Target, an ESX-1 secretion-associated protein from Actinophytocola (possibly one domain of it): MAPTQDQYEVALGALRADADTWEQCAADLDAAKGTAGGLDLEALHFSYVADKLGVTAIYQQFQDKLVRLLDEGRTMSTAVAAALRASAQTYQEEEEAGVHRMNNIW

Starting design, a 73-residue minibinder: MDDEEEEREERRRRRDDEDDDDKEAYKIILKRAKKLKEILEQLMKNAPDPLKEPLKGLKDQLEEMMERIKKNL

Predicted starting complex, target first:
Amino acid sequence: MAPTQDQYEVALGALRADADTWEQCAADLDAAKGTAGGLDLEALHFSYVADKLGVTAIYQQFQDKLVRLLDEGRTMSTAVAAALRASAQTYQEEEEAGVHRMNNIW
Amino acid sequence: MDDEEEEREERRRRRDDEDDDDKEAYKIILKRAKKLKEILEQLMKNAPDPLKEPLKGLKDQLEEMMERIKKNL
Repeated sequence: MAPTQDQYEVALGALRADADTWEQCAADLDAAKGTAGGLDLEALHFSYVADKLGVTAIYQQFQDKLVRLLDEGRTMSTAVAAALRASAQTYQEEEEAGVHRMNNIW
Repeated sequence: MDDEEEEREERRRRRDDEDDDDKEAYKIILKRAKKLKEILEQLMKNAPDPLKEPLKGLKDQLEEMMERIKKNL
């Protein structure tokens, strides 16, 4: 009925490894956000000439949308990692409670 | 005299800094767009599922912009 101690340790490890993976995802998205934000056209000494195609405005809007999306993804990834860690904590508390009941009853 | 100055001024405008500035700006924008495309391609491999469709849309938009720039080089 109840999992063995080894099965509990594997499950806890898997949840925490998944949380670590999501934290790494958040870090990667944050780094990509920084890189995308650094590819700003302000370093170019632009004349009005690039605006003839409207490309400057389109590029800047694209960059802004990308940076926003990456930050939203970072936030979501951090929230998923936090939820996985909370699940691991709950699972550990239930395992410890089950062991405690067993000792007290018998 | 006046005709010669107008021809020099028109020639200067046509082949001048404006054409060179345009091509240089387009090359720089294209180079930066290529780097953004690399970021998008990497992210689409590893991004959480909710981000994949928006990232694909941005990649398509970026590729369209890059094509327009290339046509003016």

The site is a largely nonpolar, mostly helical surface. It runs from target Trp22 and Cys25, past Leu69, Phe62 and Tyr59, to a loop bearing Phe46, Asp51, Lys52 and Leu53. The binder lays two helices, joined by a short loop, along this surface. All structures and changes in binding described here are computational predictions, not experimental observations.

In round 1, M65A underperforms the starting design in silico. Met65, on the binder's second helix, lies against target Val55, Ile58 and Tyr59, whereas alanine only grazes Ile58. Binder Leu58 also loses target Leu66. A methyl group is probably too short to cover this nonpolar patch, and the starting design remains the parent sequence.

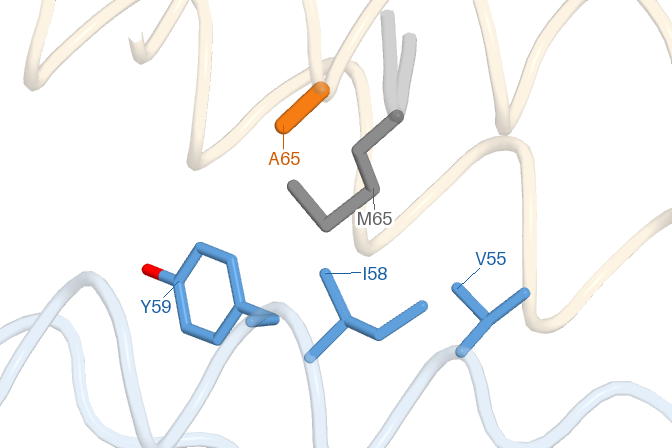
M65A beside target Val55, Ile58 and Tyr59, with the old side chain in gray, the new one in orange and target residues in blue. These views use one predicted model apiece and draw its polar contacts as dashes; the text goes by what most predictions agree on, which may be fewer bonds.

Round 2 brings L36V/L55E, which underperforms in silico. In the parent sequence, Leu36 of the first helix sits among target Ala36, Leu39, Tyr59 and Phe62, and Leu55 of the second touches target Leu69. The variant cannot be placed on the target with confidence, so its contacts are unknown. Shortening one leucine and putting a charge in place of the other could each disrupt nonpolar packing, but their effects cannot be separated.

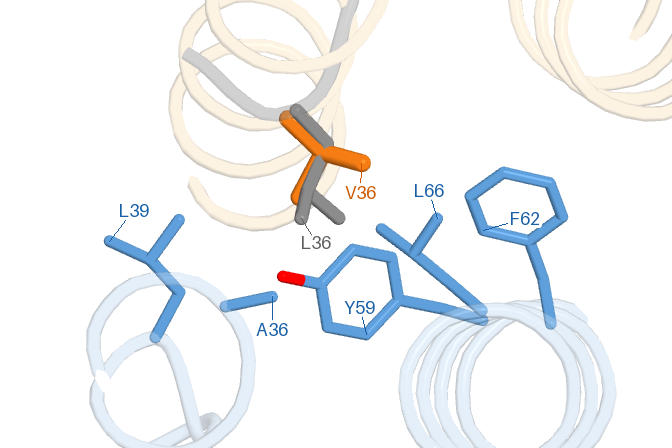
L36V with target Ala36, Leu39, Tyr59, Phe62 and Leu66.

I29L, in round 3, underperforms the parent sequence in silico. Ile29 of the first helix fits among target Leu41, Phe46, Val55 and Tyr59. Leucine keeps only Tyr59, and binder Ile69 loses target Val55. Since the two side chains are isomers, shape is the likely cause: branching next to the backbone seems to suit this pocket.

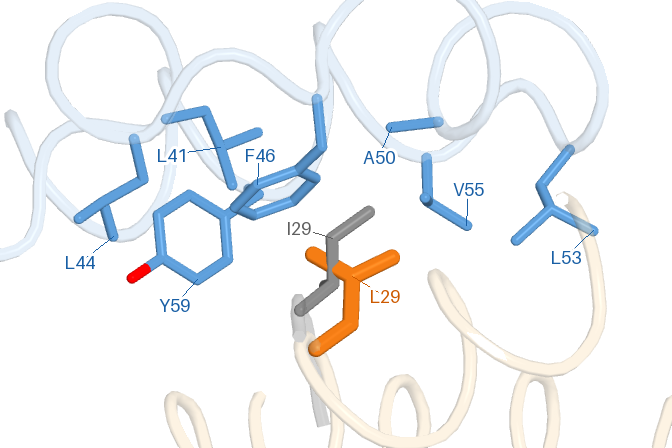
I29L amid target residues including Leu41, Phe46, Val55 and Tyr59.

With I28H in round 4, the design outperforms the parent sequence in silico. Ile28 of the first helix rests on target Leu44, while histidine makes no lasting contact with the target. The contacts do not explain the gain, although the interaction with Leu44 is evidently dispensable. I28H is carried forward.

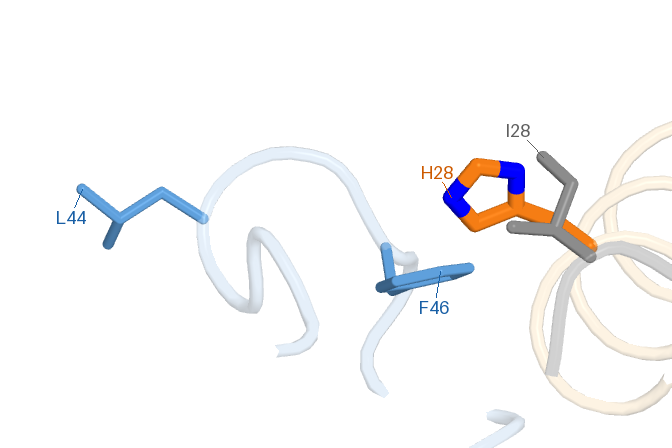
I28H near target Leu44 and Phe46.

Round 5 tests L40Q, which performs on a par with the parent sequence in silico. Leu40 of the first helix only brushes target Phe62 and Leu66, and glutamine settles more closely against both. Binder Ala25 and Tyr26 gain target Val49, but binder Arg32 loses its hydrogen bond to the backbone of target Asp40, and binder Leu43 loses target Ala32. These shifts may cancel out, and Leu40 stays.

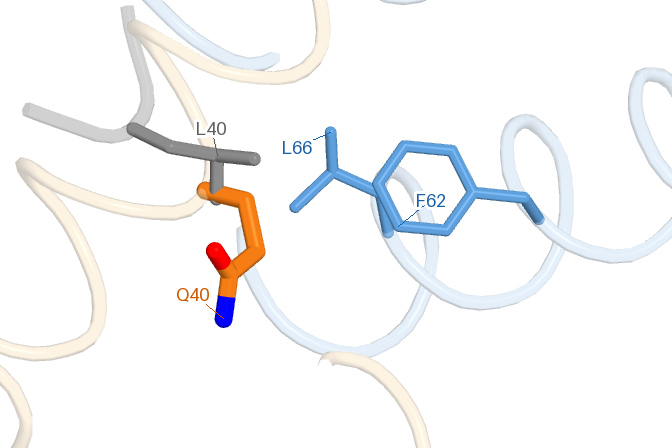
L40Q beside target Phe62 and Leu66.

In round 6, A25H outperforms the parent sequence in silico. Ala25 of the first helix has no consistent target contact in this parent. Histidine reaches target Phe46 and Val49 and forms a hydrogen bond with target Thr56. Its ring offers both a flat face for packing and nitrogens for hydrogen bonding, which plausibly suits this mixed surface. A25H joins I28H in the parent sequence.

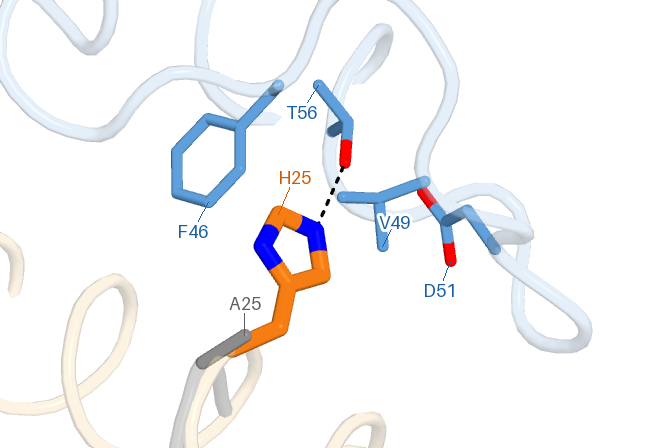
A25H with target Phe46, Val49, Asp51 and Thr56.

The round 7 replacement, L55Q, underperforms in silico. Binder Leu55 lies on target Leu69, whereas glutamine makes only glancing contact with that residue and target Leu29. Nearby, binder Leu51 loses target Leu29 and Gly73, and binder Pro48 loses target Met76. Although binder Leu36 and Leu40 gain target Leu66, a polar amide among leucines appears to loosen this end of the interface.

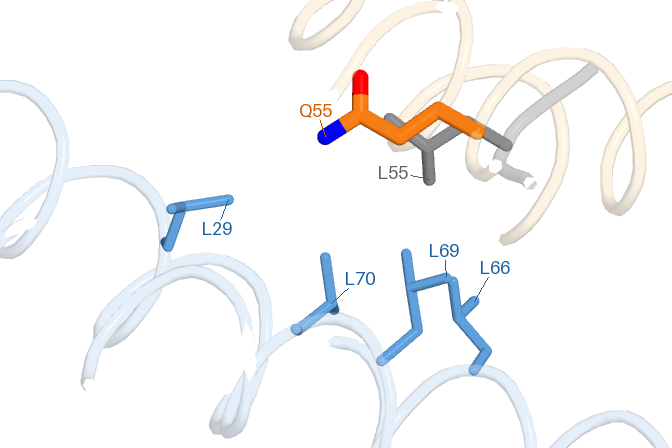
L55Q among target Leu29, Leu66, Leu69 and Leu70.

Round 8 combines D22I/Q61E, and the pair outperforms the parent sequence in silico. On the first helix, Asp22 gives up a salt bridge with target Lys52, and isoleucine instead lies against target Ala50 and Asp51. On the second, Gln61 only skims target Phe62 and Lys65, while glutamate packs against the ring and forms a salt bridge with the lysine. Binder Leu36, Ile39 and Leu43 also gain contacts, although binder Tyr26 loses hydrogen bonds to the target's loop backbone. The new packing, the new charge pair or both could be responsible. Both replacements are kept, giving the parent sequence D22I/A25H/I28H/Q61E.

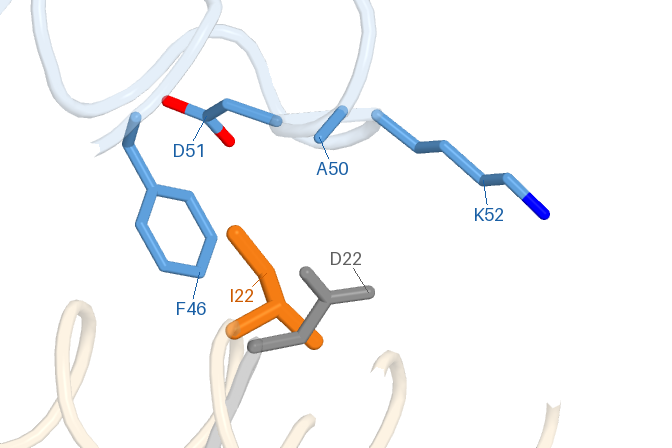
D22I with target Phe46, Ala50, Asp51 and Lys52.

K70M, in round 9, leaves performance in silico essentially unchanged. Neither lysine nor methionine at this position, near the end of the second helix, holds a contact with the target. That probably explains why removing the charge matters so little, and Lys70 is retained.

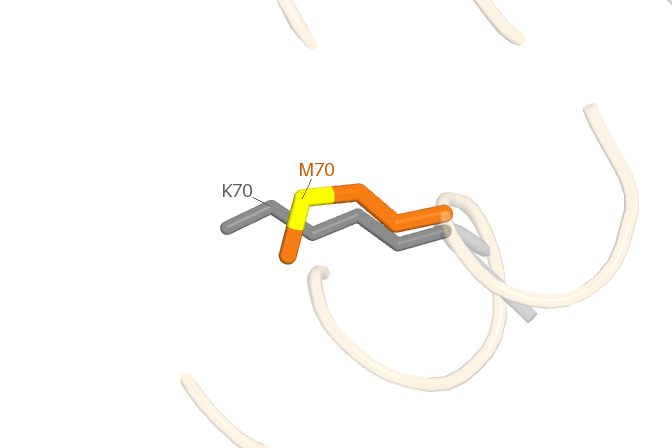
K70M, with no target residue close enough to be drawn.

In round 10, A33L/N72M underperforms in silico by a wide margin. Ala33 of the first helix scarcely reaches target Tyr59, and leucine presses against it. At the end of the second helix, methionine keeps the contact of Asn72 with target Leu53 and adds target Val55. However, binder Tyr26, Ile29 and Ile39 lose target Leu53, Thr56 and Ala36, respectively. The added bulk may displace existing packing, though this round alone cannot apportion the cost.

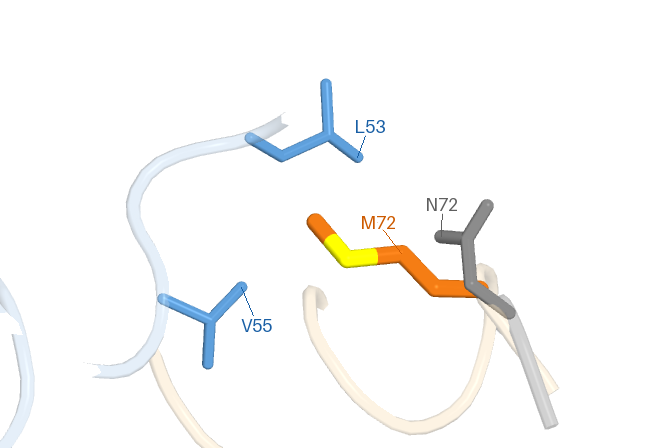
N72M beside target Leu53 and Val55.

A33L/M65I underperforms the parent sequence in silico in round 11. Binder Leu33 again meets target Tyr59, while isoleucine at position 65 keeps target Ile58 and trades Tyr59 for Phe62. Binder Ile29 again loses target Thr56, binder Arg32 loses its bond to the target backbone, and binder Leu58 loses target Phe62. The shared loss at Ile29 hints at a disturbance from Leu33.

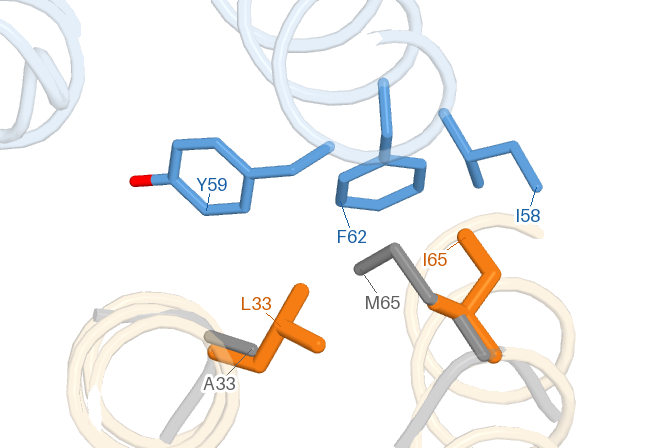
A33L/M65I with target Ile58, Tyr59 and Phe62.

Round 12 introduces Y26L, which underperforms in silico. Tyr26 of the first helix forms a hydrogen bond with target Asp51 and lies against Asp51, Leu53 and Val55. Leucine keeps the nonpolar partners but loses Asp51, as does binder Ile22. Tyrosine's reach and hydroxyl group probably help secure this loop, and contacts gained with target Leu70 and Met76 at the far end do not compensate.

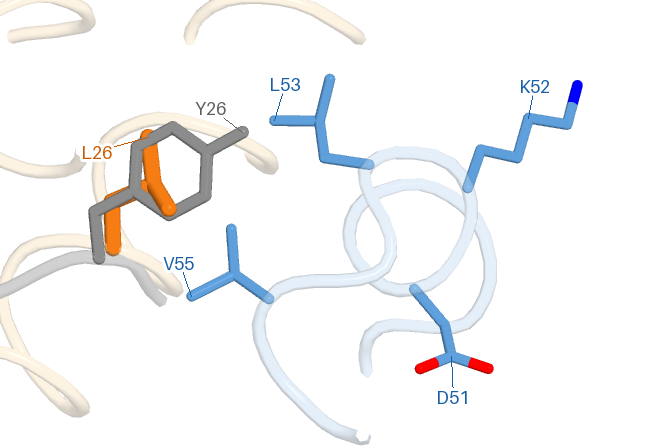
Y26L beside target Asp51, Lys52, Leu53 and Val55.

On its own in round 13, A33L underperforms in silico. Leucine contacts target Tyr59 more fully than alanine does, and binder Met65 gains target Phe62, but binder Ile29 and Ile39 lose target Thr56 and Ala36. A larger side chain here seems to prop the first helix away from the target. The deficit is smaller than in round 10, suggesting that N72M adds a cost of its own there.

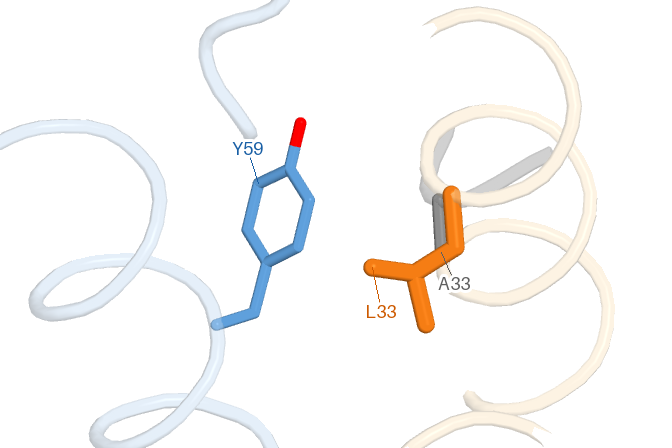
A33L against target Tyr59.

In round 14, L51I/M65R roughly matches the parent sequence in silico. Leu51, early in the second helix, touches target Trp22 and Met76; isoleucine keeps Trp22 and exchanges Met76 for Cys25. Arginine at position 65 leaves target Tyr59, but lies along Ile58 and Phe62 and forms a hydrogen bond with the Ile58 backbone. Its long aliphatic stem may stand in for methionine, although opposing effects of the two replacements cannot be excluded. Neither is adopted.

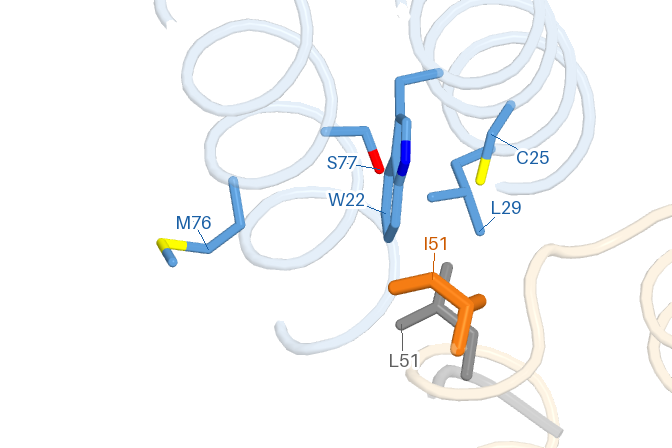
L51I with target Trp22, Cys25, Leu29, Met76 and Ser77.

The pair I29E/A33V, in round 15, strongly underperforms in silico. Binder Ile29 contacts target Leu41, Val55, Thr56 and Tyr59, whereas glutamate touches only Leu41 and Phe46. Valine at position 33 bears on target Tyr59 more than alanine does. The binder shifts on the target, and its His25 and Tyr26 lose their hydrogen bonds to target Thr56 and Asp51. A carboxylate in a nonpolar pocket is a plausible cause, but added bulk at position 33 may contribute.

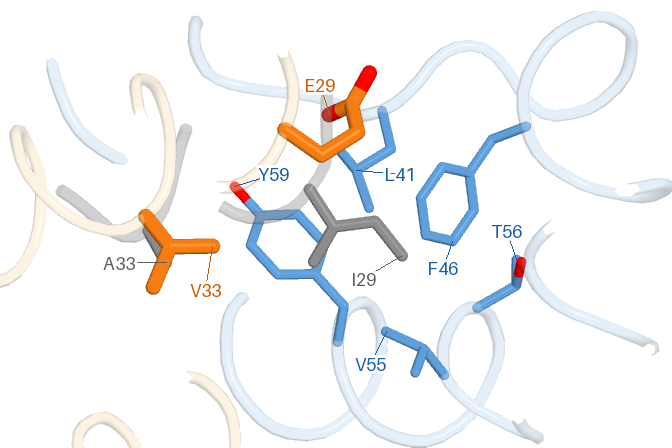
I29E/A33V with target Leu41, Phe46, Val55, Thr56 and Tyr59.

M65I alone, in round 16, performs about as well as the parent sequence in silico. Isoleucine keeps target Ile58 and swaps Tyr59 for Phe62, while binder Arg68 gains target Val55 and binder Ile22 loses target Asp51. Together with the alanine and arginine variants, this suggests that position 65 needs enough side chain to pack near Ile58, with some freedom of shape. It also points to A33L as the main liability in round 11. Met65 stays.

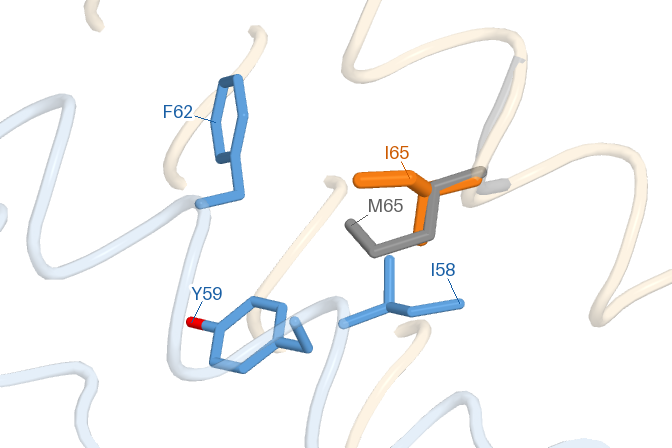
M65I beside target Ile58, Tyr59 and Phe62.

Round 17 pairs Y26F/K35D, which underperforms substantially in silico. Phenylalanine retains target Leu53 and Val55 but, lacking the tyrosine hydroxyl, loses target Asp51. Aspartate at position 35 of the first helix touches target Leu39, as lysine does, but reverses the charge on a binder facing an acidic target. Binder Ile22, Ile29 and Leu58 also lose contacts. The lost hydrogen bond echoes Y26L, yet the share due to K35D is unknown.

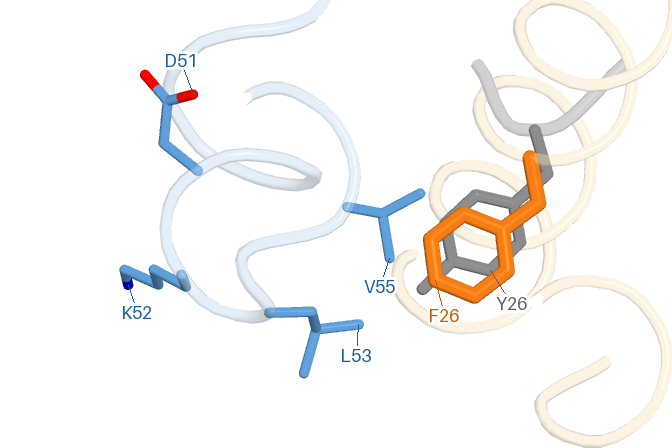
Y26F with target Asp51, Lys52, Leu53 and Val55.

In round 18, R32V/A33M falls far short of the parent sequence in silico. Arg32 of the first helix lies across target Leu39 and Tyr59 and forms a hydrogen bond with the Asp40 backbone. Valine keeps the packing and adds target Leu41, but cannot make that bond. Methionine, unlike Ala33, leans on target Tyr59, while binder Ile29 loses Tyr59 and Thr56, and binder Tyr26 loses its bond to target Asp51. Both the missing polar anchor and crowding at position 33 may be involved.

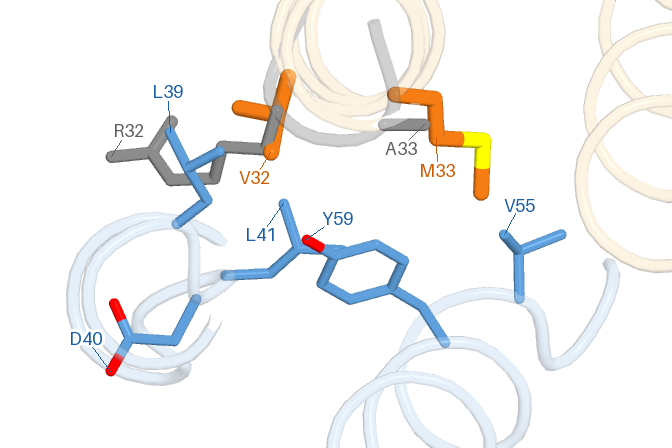
R32V/A33M with target Leu39, Asp40, Leu41, Val55 and Tyr59.

L62M, in round 19, underperforms markedly in silico. Leucine and methionine at this position in the second helix both contact target Phe62, and binder Leu40 gains target Leu66, so the contacts do not account for the drop. Branched leucine may fit more snugly against the ring, or between the binder's helices, than flexible methionine.

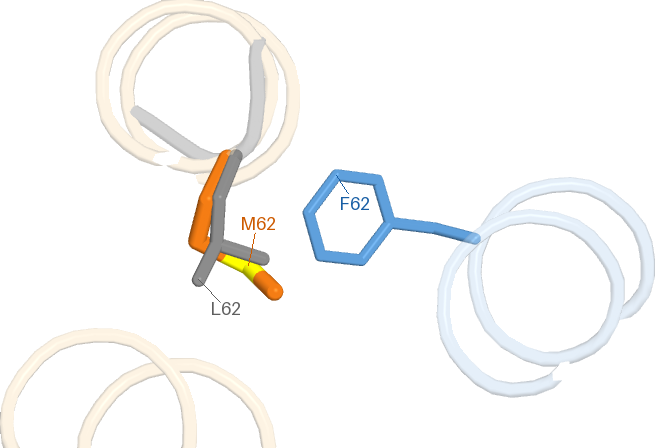
L62M against target Phe62.

The best design overall is D22I/A25H/I28H/Q61E, which far outperforms the starting design in silico and has a confidently predicted interface: MDDEEEEREERRRRRDDEDDDIKEHYKHILKRAKKLKEILEQLMKNAPDPLKEPLKGLKDELEEMMERIKKNL

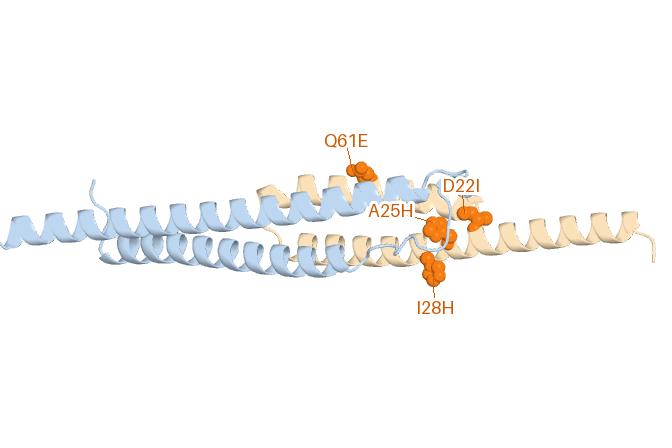
The final complex, with the target in pale blue, the binder in pale orange and side chains that differ from the starting design as orange spheres.

For this target, the predictions favor a closely fitted nonpolar core. On the binder, this means isoleucine at 29 against target Leu41, Val55 and Tyr59, and leucine at 62 against target Phe62. Leucine is also preferred to glutamine at 55, and position 65 needs a sizeable side chain, such as methionine or isoleucine, beside target Ile58. Binder Leu36 occupies the middle of the interface, though it is never varied alone.

Around that core, the predictions favor polar groups with specific partners: binder His25 with target Thr56, binder Tyr26 with target Asp51 and, less certainly, binder Arg32 with the target Asp40 backbone. Binder Ile22 on the target loop and Glu61 beside target Lys65 are favored as a pair, and histidine is preferred at 28 for reasons the contacts leave open. Positions 40 and 70 tolerate the replacements tried. The predictions argue against enlarging Ala33, trimming position 65 to alanine, putting charges at 29 or 55 (each seen only alongside another replacement), and assuming that similar nonpolar side chains are interchangeable at 29 or 62.